On the winged helix-turn helix domain-containing protein from Burkholderiaceae, the nanobody covers a face of beta strands, the loops beside them and the end of a helix. This surface mixes hydrophobic side chains with acidic and basic ones.

Target sequence: MQVEKQIQEADGSAWTALVRVQGVLYVASYVANRLSVRLGPYKHAPRRPRWAEEHVKRWAEQQIASLPADWICKHRELYE

Starting nanobody: QVQLVESGGGLVQPGGSLRLSCAASGFIFSAFDMNWVRQPPGKGLEWVSDILPGSILITYADSVEGRFTIIRDNDKKMVYLQMTSLKTEDTAVYYCARGNLDAPFTPDVRAFDYEGQGTQVTVSS

Folding the sequences together gives this model.
Amino acid sequence: MQVEKQIQEADGSAWTALVRVQGVLYVASYVANRLSVRLGPYKHAPRRPRWAEEHVKRWAEQQIASLPADWICKHRELYE
Amino acid sequence: QVQLVESGGGLVQPGGSLRLSCAASGFIFSAFDMNWVRQPPGKGLEWVSDILPGSILITYADSVEGRFTIIRDNDKKMVYLQMTSLKTEDTAVYYCARGNLDAPFTPDVRAFDYEGQGTQVTVSS
């Protein structure tokens, strides 16, 4: 699993990461206390391991657990 | 309330250029994927481009790659679509759309939380 890039928005609104597993890109997004892991954009659906999304999700959960608590609370109203 | 307002459409000749703008309000703009989609006359919606938070990932439909550029400006809460080398096939109503955080990045169907009213682009001699 290769972590290619991750970014916290300067205003603390989102954490986003690009993670590659065996050549397949995944997008991890944490916004409003919700984590989403999505298969990255593709022209044709790539062949990929069934375990890959779960591994990306577990890694992302560990990164999010290290975020400052005040950062997370600041953005609970993102959908309002 | 969430609002997306597109502008900058018009009539251009083939080979011409246009820049579309989308003004966003009513949500924390920096946190969301932003998209352009289009609806050609008498056809369904066609996804055009996506830009993730921090511009960390930018993608285009094959039909526009190399000709269109998506840009976001978080300070101004704006999304732009710079279009060049326009073709008659690019004639459509163009919509700015906020990405759904749970929606897949599949090219055939994308789900969006909110869309604007659209701006008409007509490419004709």
């Amino acid at each position: 699993m290769q972590v290619e890039k991750q970014i916290q928005e300067a205003d603390g609104s989102a954490w986003t990461a690009l993670v590659r597993v065996q050549g397949v890109l995944y997008v991890a997004s944490y916004v409003a206390n919700r984590l989403s892991v999505r298969l990255g954009p593709y022209k044709h659906a790539p062949r990929r391991p069934r375990w890959a999304e779960e591994h990306v999700k577990r890694w992302a959960e560990q990164q999010i657990a290290s975020l400052p608590a005040d950062w997370i609370c600041k953005h609970r109203e993102l959908y309002e | 309330q969430v609002q997306l307002v597109e502008s900058g459409g018009g009539l251009v000749q083939p080979g011409g250029s246009l820049r579309l703008s989308c003004a966003a309000s009513g949500f924390i703009f920096s946190a969301f994927d932003m998209n352009w989609v289009r609806q050609p006359p008498g056809k369904g919606l066609e996804w055009v481009s996506d830009i993730l938070p921090g511009s960390i990932l930018i993608t285009y439909a094959d039909s526009v790659e190399g000709r269109f550029t998506i840009i976001r400006d978080n300070d101004k809460k704006m999304v732009y679509l710079q279009m060049t080398s326009l073709k008659t096939e690019d004639t459509a109503v163009y919509y700015c759309a906020r990405g759904n955080l749970d929606a897949p990045f599949t090219p055939d169907v994308r789900a969006f939380d909110y869309e604007g009213q659209g701006t008409q682009v007509t490419v004709s001699s």

All structures here are predictions, and every shift in binding is computed from them rather than measured. Numbering runs sequentially along each chain, without an antibody scheme. Changes are always in the binder, and the residues they contact are the target's.

Round 1 makes S30H, replacing a CDR1 serine that hydrogen-bonds to target Asp11 and Ser13. The variant is predicted to bind worse than the starting design. Histidine keeps the bond to Ser13 and leans on Glu9, but loses Asp11, while the backbone of binder Gly54 releases Glu9. The ring may disturb the polar contacts along this loop.

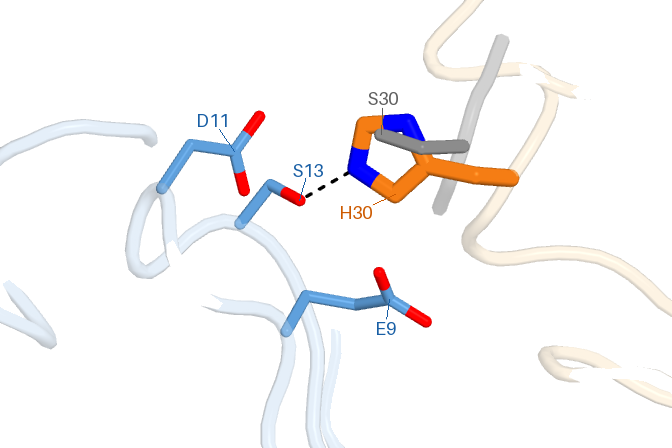
S30H beside target Glu9, Asp11 and Ser13, with the old side chain gray, the new one orange and target residues blue. Here and below, any dashes link polar atoms that lie close in one sampled model; a bond that most other predictions lack is treated as absent in the text.

Round 2 combines I28W/I56E/L57F/P107L. Ile28 rests on target Leu78, Ile56 spans Lys5, Gln6, Ile7, Thr16 and Leu18, Leu57 meets Leu18 and Pro41, and Pro107 grazes Tyr42. Predicted affinity is far lower. The binder cannot be placed reliably, so there are no new contacts to interpret. A charge on the partly hydrophobic patch under position 56 is one possible cause.

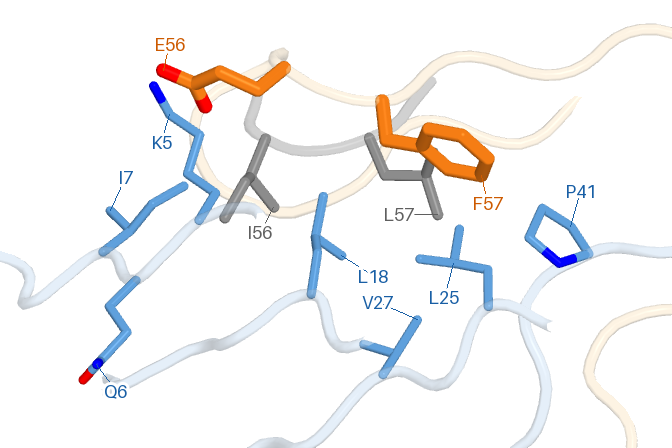
I56E and L57F with target Lys5, Ile7, Leu18, Leu25 and Pro41.

Round 3 tries I56Y, on the isoleucine lying across the target strands around Ile7 and Leu18. This is computed to be unfavorable. Tyrosine retains Lys5, Ile7 and Leu18 but gives up Gln6 and Thr16, and binder Ser30 loses its hydrogen bonds. The large ring probably shifts the neighboring binder loops.

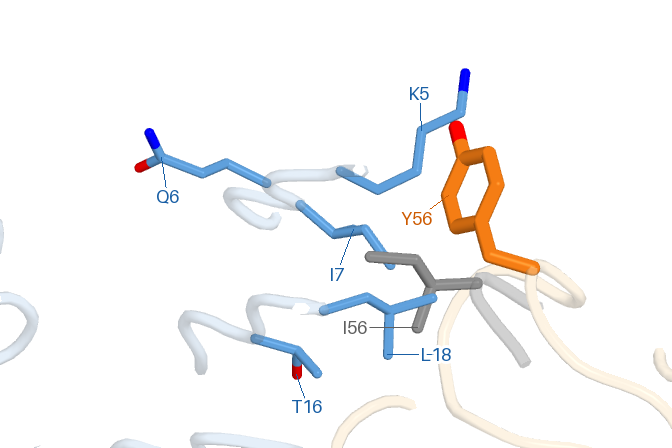
I56Y with target Lys5, Gln6, Ile7, Thr16 and Leu18.

In round 4, S30N replaces the serine bonded to target Asp11 and Ser13. The change is predicted to be tolerated, with no clear gain, and is not kept. Asparagine bonds to Asp11 and lies against Glu9, while the Ser13 bond disappears. The trade appears roughly even.

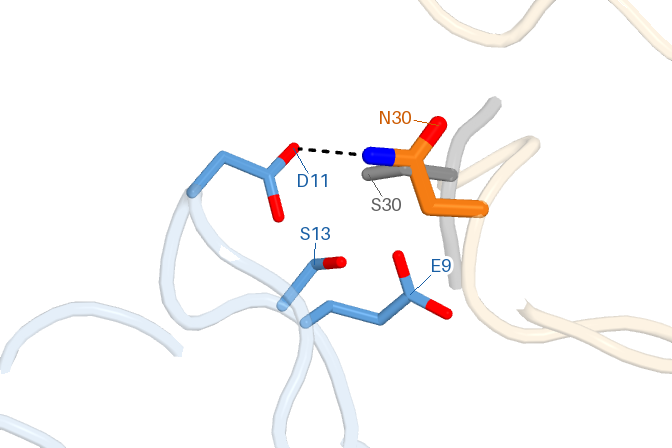
S30N with target Glu9, Asp11 and Ser13.

Round 5 introduces G54D in CDR2, where the glycine backbone hydrogen-bonds to target Glu9. It is predicted to destabilize the complex. Aspartate preserves that bond and reaches Ile7, but its carboxylate sits near that of Glu9, so repulsion likely contributes.

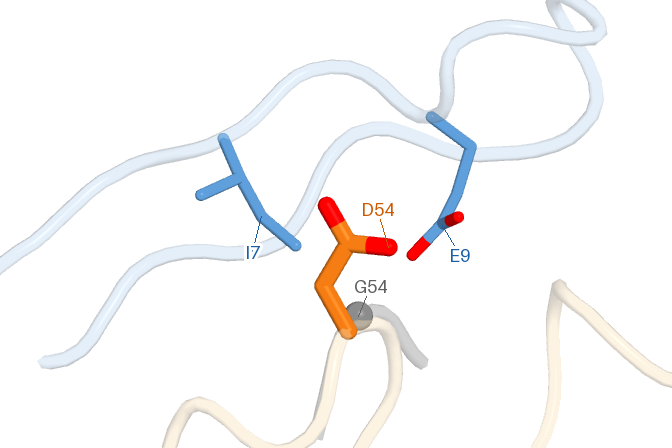
G54D with target Ile7 and Glu9.

Round 6 makes L52Q, at a leucine resting on target Val27. Predicted affinity is about the same, and leucine stays. Glutamine only skims Thr16, Val27 and Arg38. Either the leucine contact matters little, or new packing elsewhere, on target Val31 and Leu39, compensates.

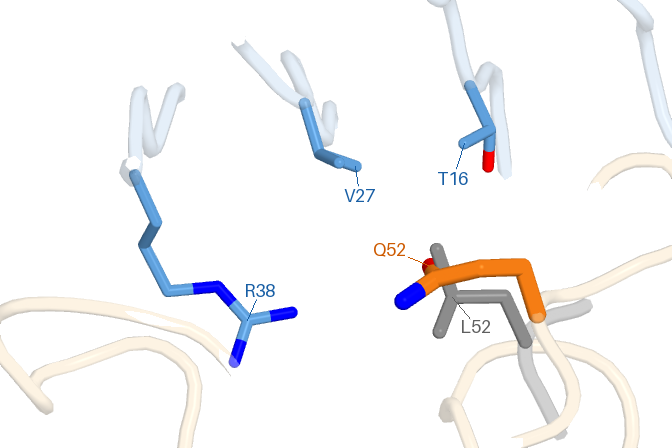
L52Q with target Thr16, Val27 and Arg38.

Round 7 tests F105L in CDR3, where phenylalanine sits against target Val27, Arg38, Gly40 and Pro41. The variant is predicted to bind better and becomes the working design. Leucine touches the same residues and nothing is gained elsewhere, so the contacts do not explain the improvement.

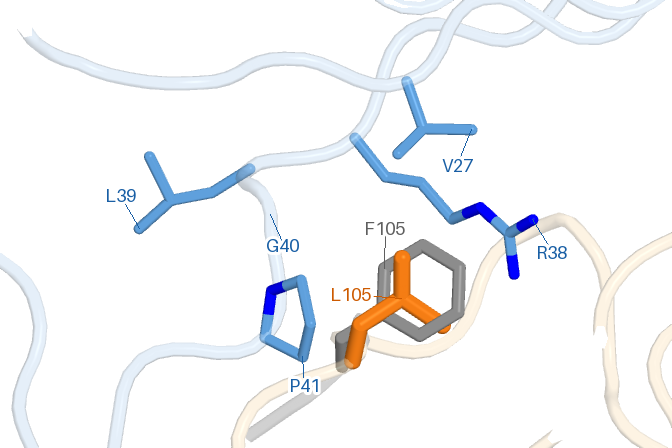
F105L with target Val27, Arg38, Leu39, Gly40 and Pro41.

Round 8 brings L101P, at a leucine that touches target Val31 and bonds through its backbone to Ser36. This is predicted to stabilize the complex and is carried forward. Proline keeps both contacts and adds a backbone hydrogen bond to Arg38, and binder Ala103 regains its own bond to that arginine. The proline ring may hold CDR3 in a shape that presents its backbone to the target strand.

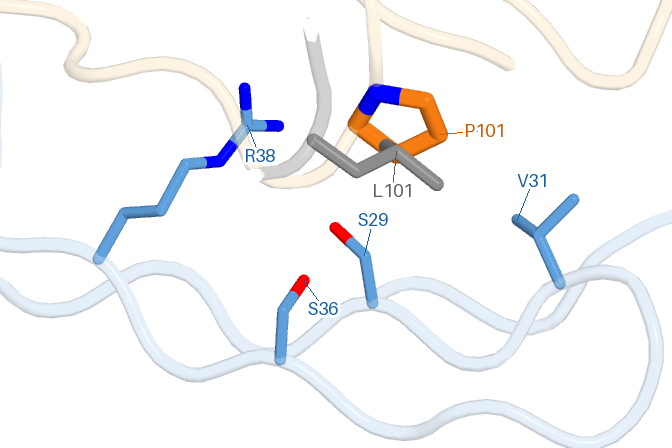
L101P with target Ser29, Val31, Ser36 and Arg38.

Round 9 applies T59G to a threonine lying against target Pro41. Predicted affinity is lower than for the working design. Glycine makes no lasting contact, which suggests that the threonine's cover of Pro41 is useful. Added backbone flexibility may also cost something.

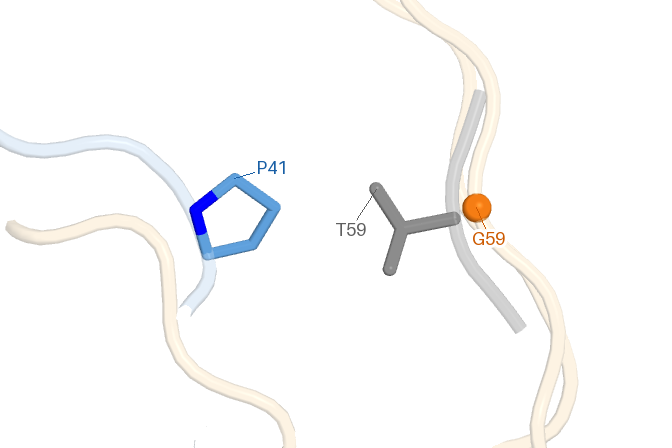
T59G with target Pro41.

Round 10 combines F27N/P53H/G54L/I56M. In the working design, Phe27 rests on target Tyr79, Pro53 brushes Glu9 and Thr16, Gly54 bonds to Glu9, and Ile56 covers its strand patch, now including Ala17. The set is predicted to be severely damaging. Asn27 leaves the target, His53 meets Thr16 and bonds to target Ser29, Leu54 trades the backbone bond for packing on Ile7, Glu9 and Thr16, and Met56 loses Gln6 and Ala17. Binder Ser30 and Asn74 also lose bonds to the acidic loop. Crowding in CDR2 is plausible, though the blame cannot be divided.

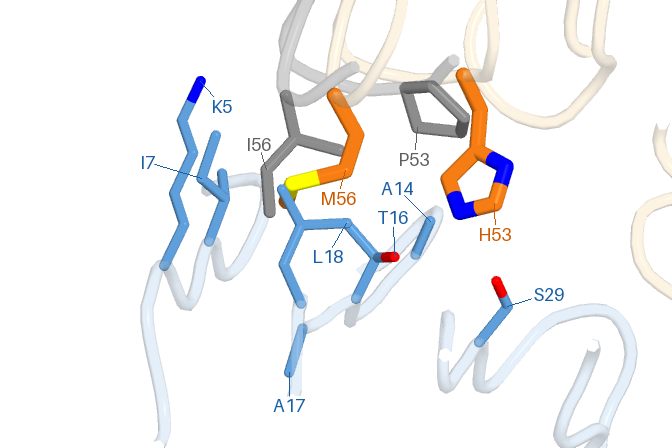
I56M and P53H with target Lys5, Ile7, Thr16, Leu18 and Ser29.

Round 11 makes G54F, at the glycine whose backbone bonds to target Glu9. The variant is predicted to bind far worse. The ring touches Ile7, Gln8, Glu9, Ala14 and Thr16, yet the backbone bond is gone, as is the bond from binder Ser30 to Asp11. Taken with aspartate and leucine, this suggests that the position has little room for a side chain or needs glycine's backbone freedom.

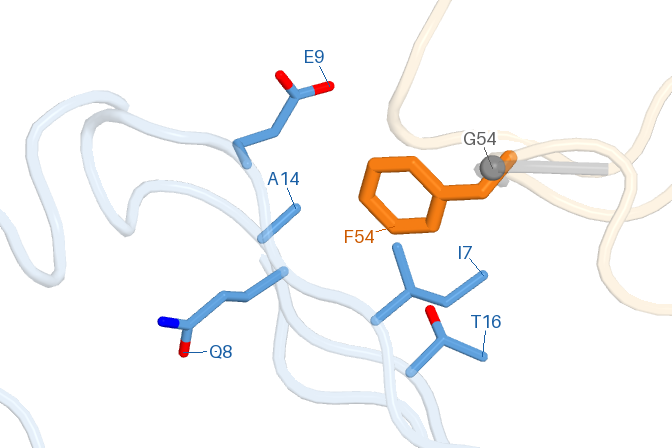
G54F with target Ile7, Gln8, Glu9, Ala14 and Thr16.

Round 12 tries G26I/I28H/A31L/N100E. Gly26 skims target Tyr79 and Glu80, Ile28 lies on Leu78 and Glu80 with a backbone bond to Leu78, Ala31 touches Ser13, and the Asn100 backbone bonds to Arg38. The combination is computed to be highly unfavorable. Ile26 finds no steady partner, and His28 meets His75 and Leu78 but bonds to the Glu77 backbone instead. Leu31 spreads onto Ala14, Val31 and Leu78, and Glu100 adds a bond to Tyr79. The contacts give no clear reason for so large a drop.

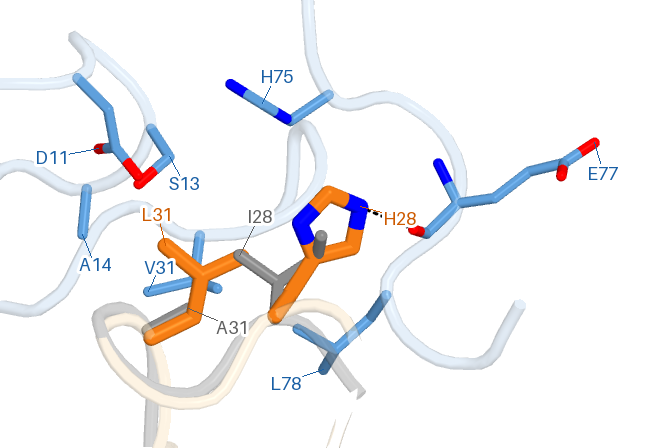
I28H and A31L with target Ser13, Ala14, Val31, His75, Glu77 and Leu78.

Round 13 takes L57F alone, at a leucine nestled among target Leu18, Leu25 and Pro41. It is predicted to destabilize the complex. Phenylalanine has the same partners, leaving the cause unclear, although a flat ring may fit this hydrophobic spot less well than a branched chain.

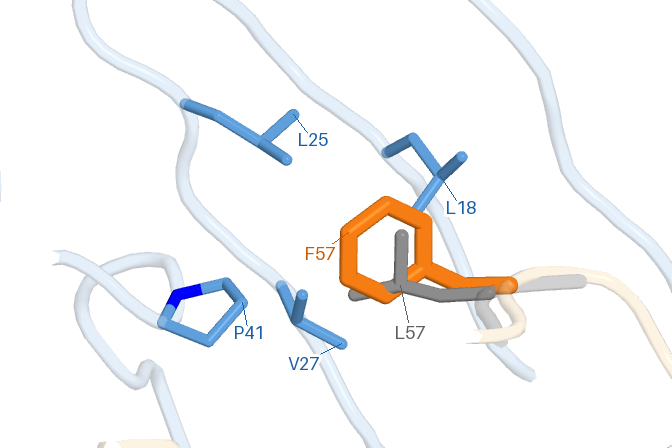
L57F with target Leu18, Leu25, Val27 and Pro41.

Round 14 combines I28Y/D102E/A103W/L105Y. Ile28 holds the target helix at Leu78 and Glu80, Asp102 lightly contacts Arg34, Ser36 and Arg38, the Ala103 backbone bonds to Arg38, and Leu105 meets Val27, Arg38 and Pro41. Predicted affinity is lower. Glu102 forms a salt bridge with Arg34, but Tyr28 loses the backbone bond to Leu78, Tyr105 leaves Val27, and neither Trp103 nor binder Asn100 bonds to Arg38. These losses may outweigh the charge pair.

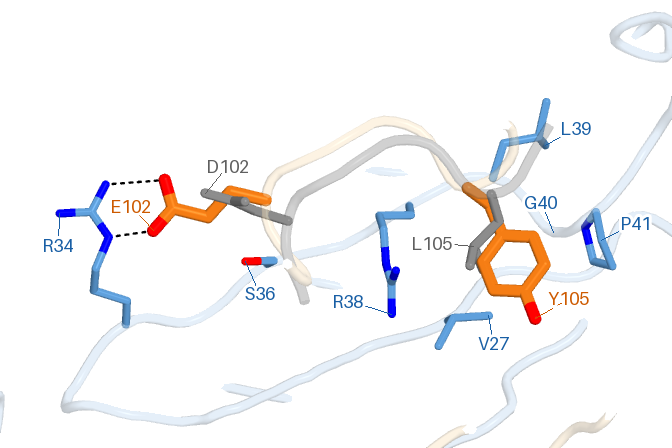
L105Y and D102E with target Val27, Arg34, Ser36, Arg38 and Pro41.

Round 15 isolates F27N, at the phenylalanine against target Tyr79. The variant is predicted to bind worse. Asparagine only grazes Leu78, and is probably too small and polar to replace the aromatic packing at the helix end.

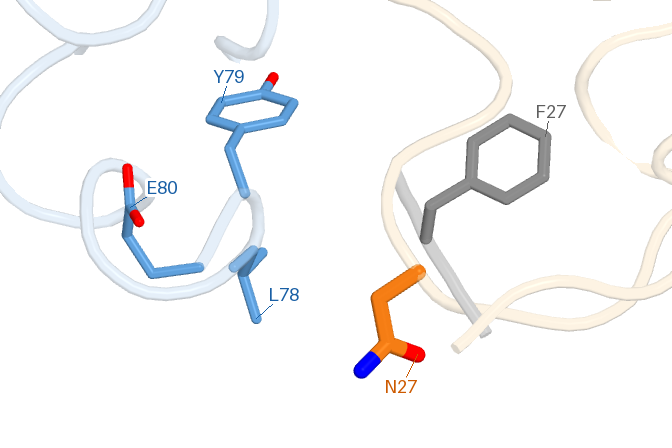
F27N with target Leu78, Tyr79 and Glu80.

Round 16 makes I56L, where isoleucine covers target Lys5 to Ile7 and Thr16 to Leu18. This is computed to be unfavorable. Leucine keeps every partner except Gln6. Tyrosine and methionine lose that contact too, so isoleucine's branching close to the backbone may suit these strands especially well.

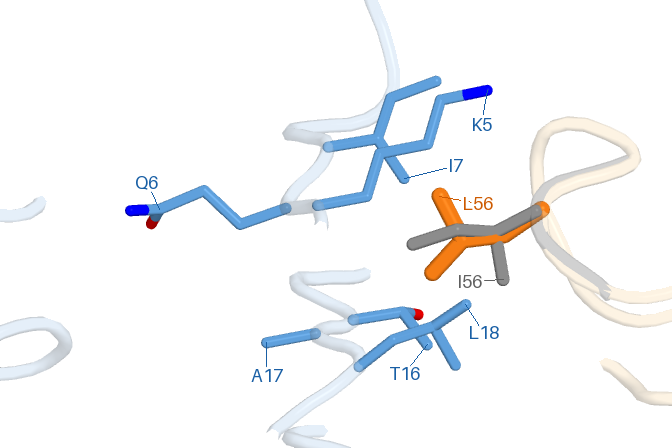
I56L with target Lys5, Gln6, Ile7, Thr16, Ala17 and Leu18.

Round 17 tests T106S, at a threonine with no consistent target contact. Predicted affinity is essentially unchanged, and threonine stays. Serine just brushes Tyr42, as fits a position that contributes little in this pose.

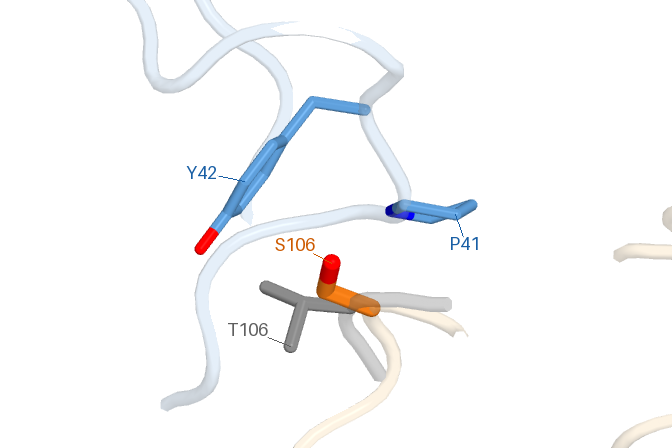
T106S with target Pro41 and Tyr42.

In round 18, A31V enlarges the alanine touching target Ser13. The change is predicted to be damaging. The new valine also reaches target Ala14 and Val31, but binder Ser30 loses its bond to Asp11. The extra bulk may nudge its neighbor out of position.

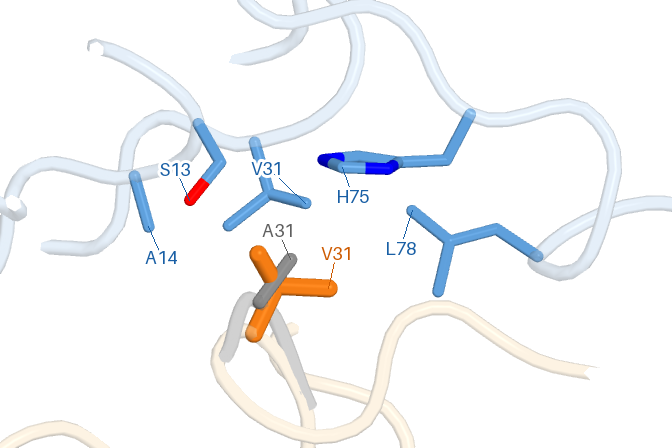
A31V with target Ser13, Ala14, Val31, His75 and Leu78.

Round 19 combines S30K/F32Y/L105F/P107T. Ser30 touches target Glu9 and bonds to Asp11 and Ser13, Phe32 rests on Leu78, Leu105 meets Val27, Arg38 and Pro41, and Pro107 skims Tyr42 and Lys43. The set is predicted to be advantageous and becomes the working design. Lys30 forms salt bridges with Glu9 and Asp11, and Tyr32 settles on target Val31. In CDR3, the restored Phe105 occupies a new site on Leu39, Tyr42, His44 and Ala45. Thr107 lies on Pro41 and bonds to the Tyr42 backbone, while binder Pro104 pairs backbone to backbone with Leu39. Matched charges and a reseated CDR3 plausibly outweigh the loss of the Gly54 bond to Glu9, but no single change can be credited.

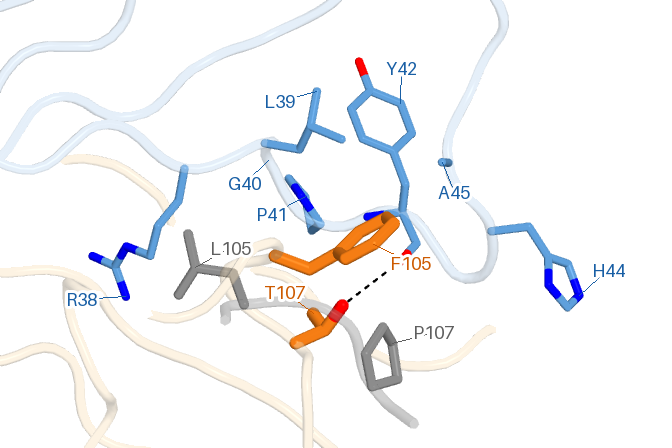
L105F and P107T with target Leu39, Pro41, Tyr42, His44 and Ala45.

The best design is the one from round 19, which is predicted to bind far better than the start and has a confidently modelled interface. It carries S30K/F32Y/L101P/P107T, with position 105 back to phenylalanine.

Final nanobody: QVQLVESGGGLVQPGGSLRLSCAASGFIFKAYDMNWVRQPPGKGLEWVSDILPGSILITYADSVEGRFTIIRDNDKKMVYLQMTSLKTEDTAVYYCARGNPDAPFTTDVRAFDYEGQGTQVTVSS

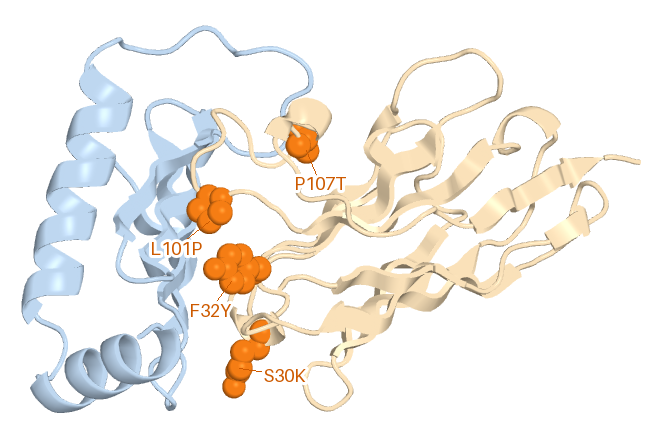
The whole final complex, with the target pale blue, the binder pale orange and side chains that differ from the start as orange spheres.

The predictions favor a binder that meets the target's charged regions with opposite charges: Lys30 against target Glu9 and Asp11, Asp33 against Arg38, and Asp102 against Arg34. They favor closely fitted hydrophobic packing, with branched Ile56 and Leu57 on the strands around target Leu18, Thr59 covering Pro41, and nonpolar Phe27 and Ile28 toward the helix end. In CDR3 they favor proline at 101 and hydrogen bonds along target Arg38 to Tyr42. Leucine is preferred at 105 while that position faces target Val27. In the final arrangement, binder Thr106 takes over that spot and Phe105 lies by target Tyr42 and His44.

The predictions disfavor replacing binder Gly54 with an acidic or bulky residue, enlarging Ala31, putting histidine at 30 or aromatic rings at 56 and 57, and removing the packing at 27 or 59. A larger side chain that touches more of this target often fares worse when nearby hydrogen bonds are lost in exchange.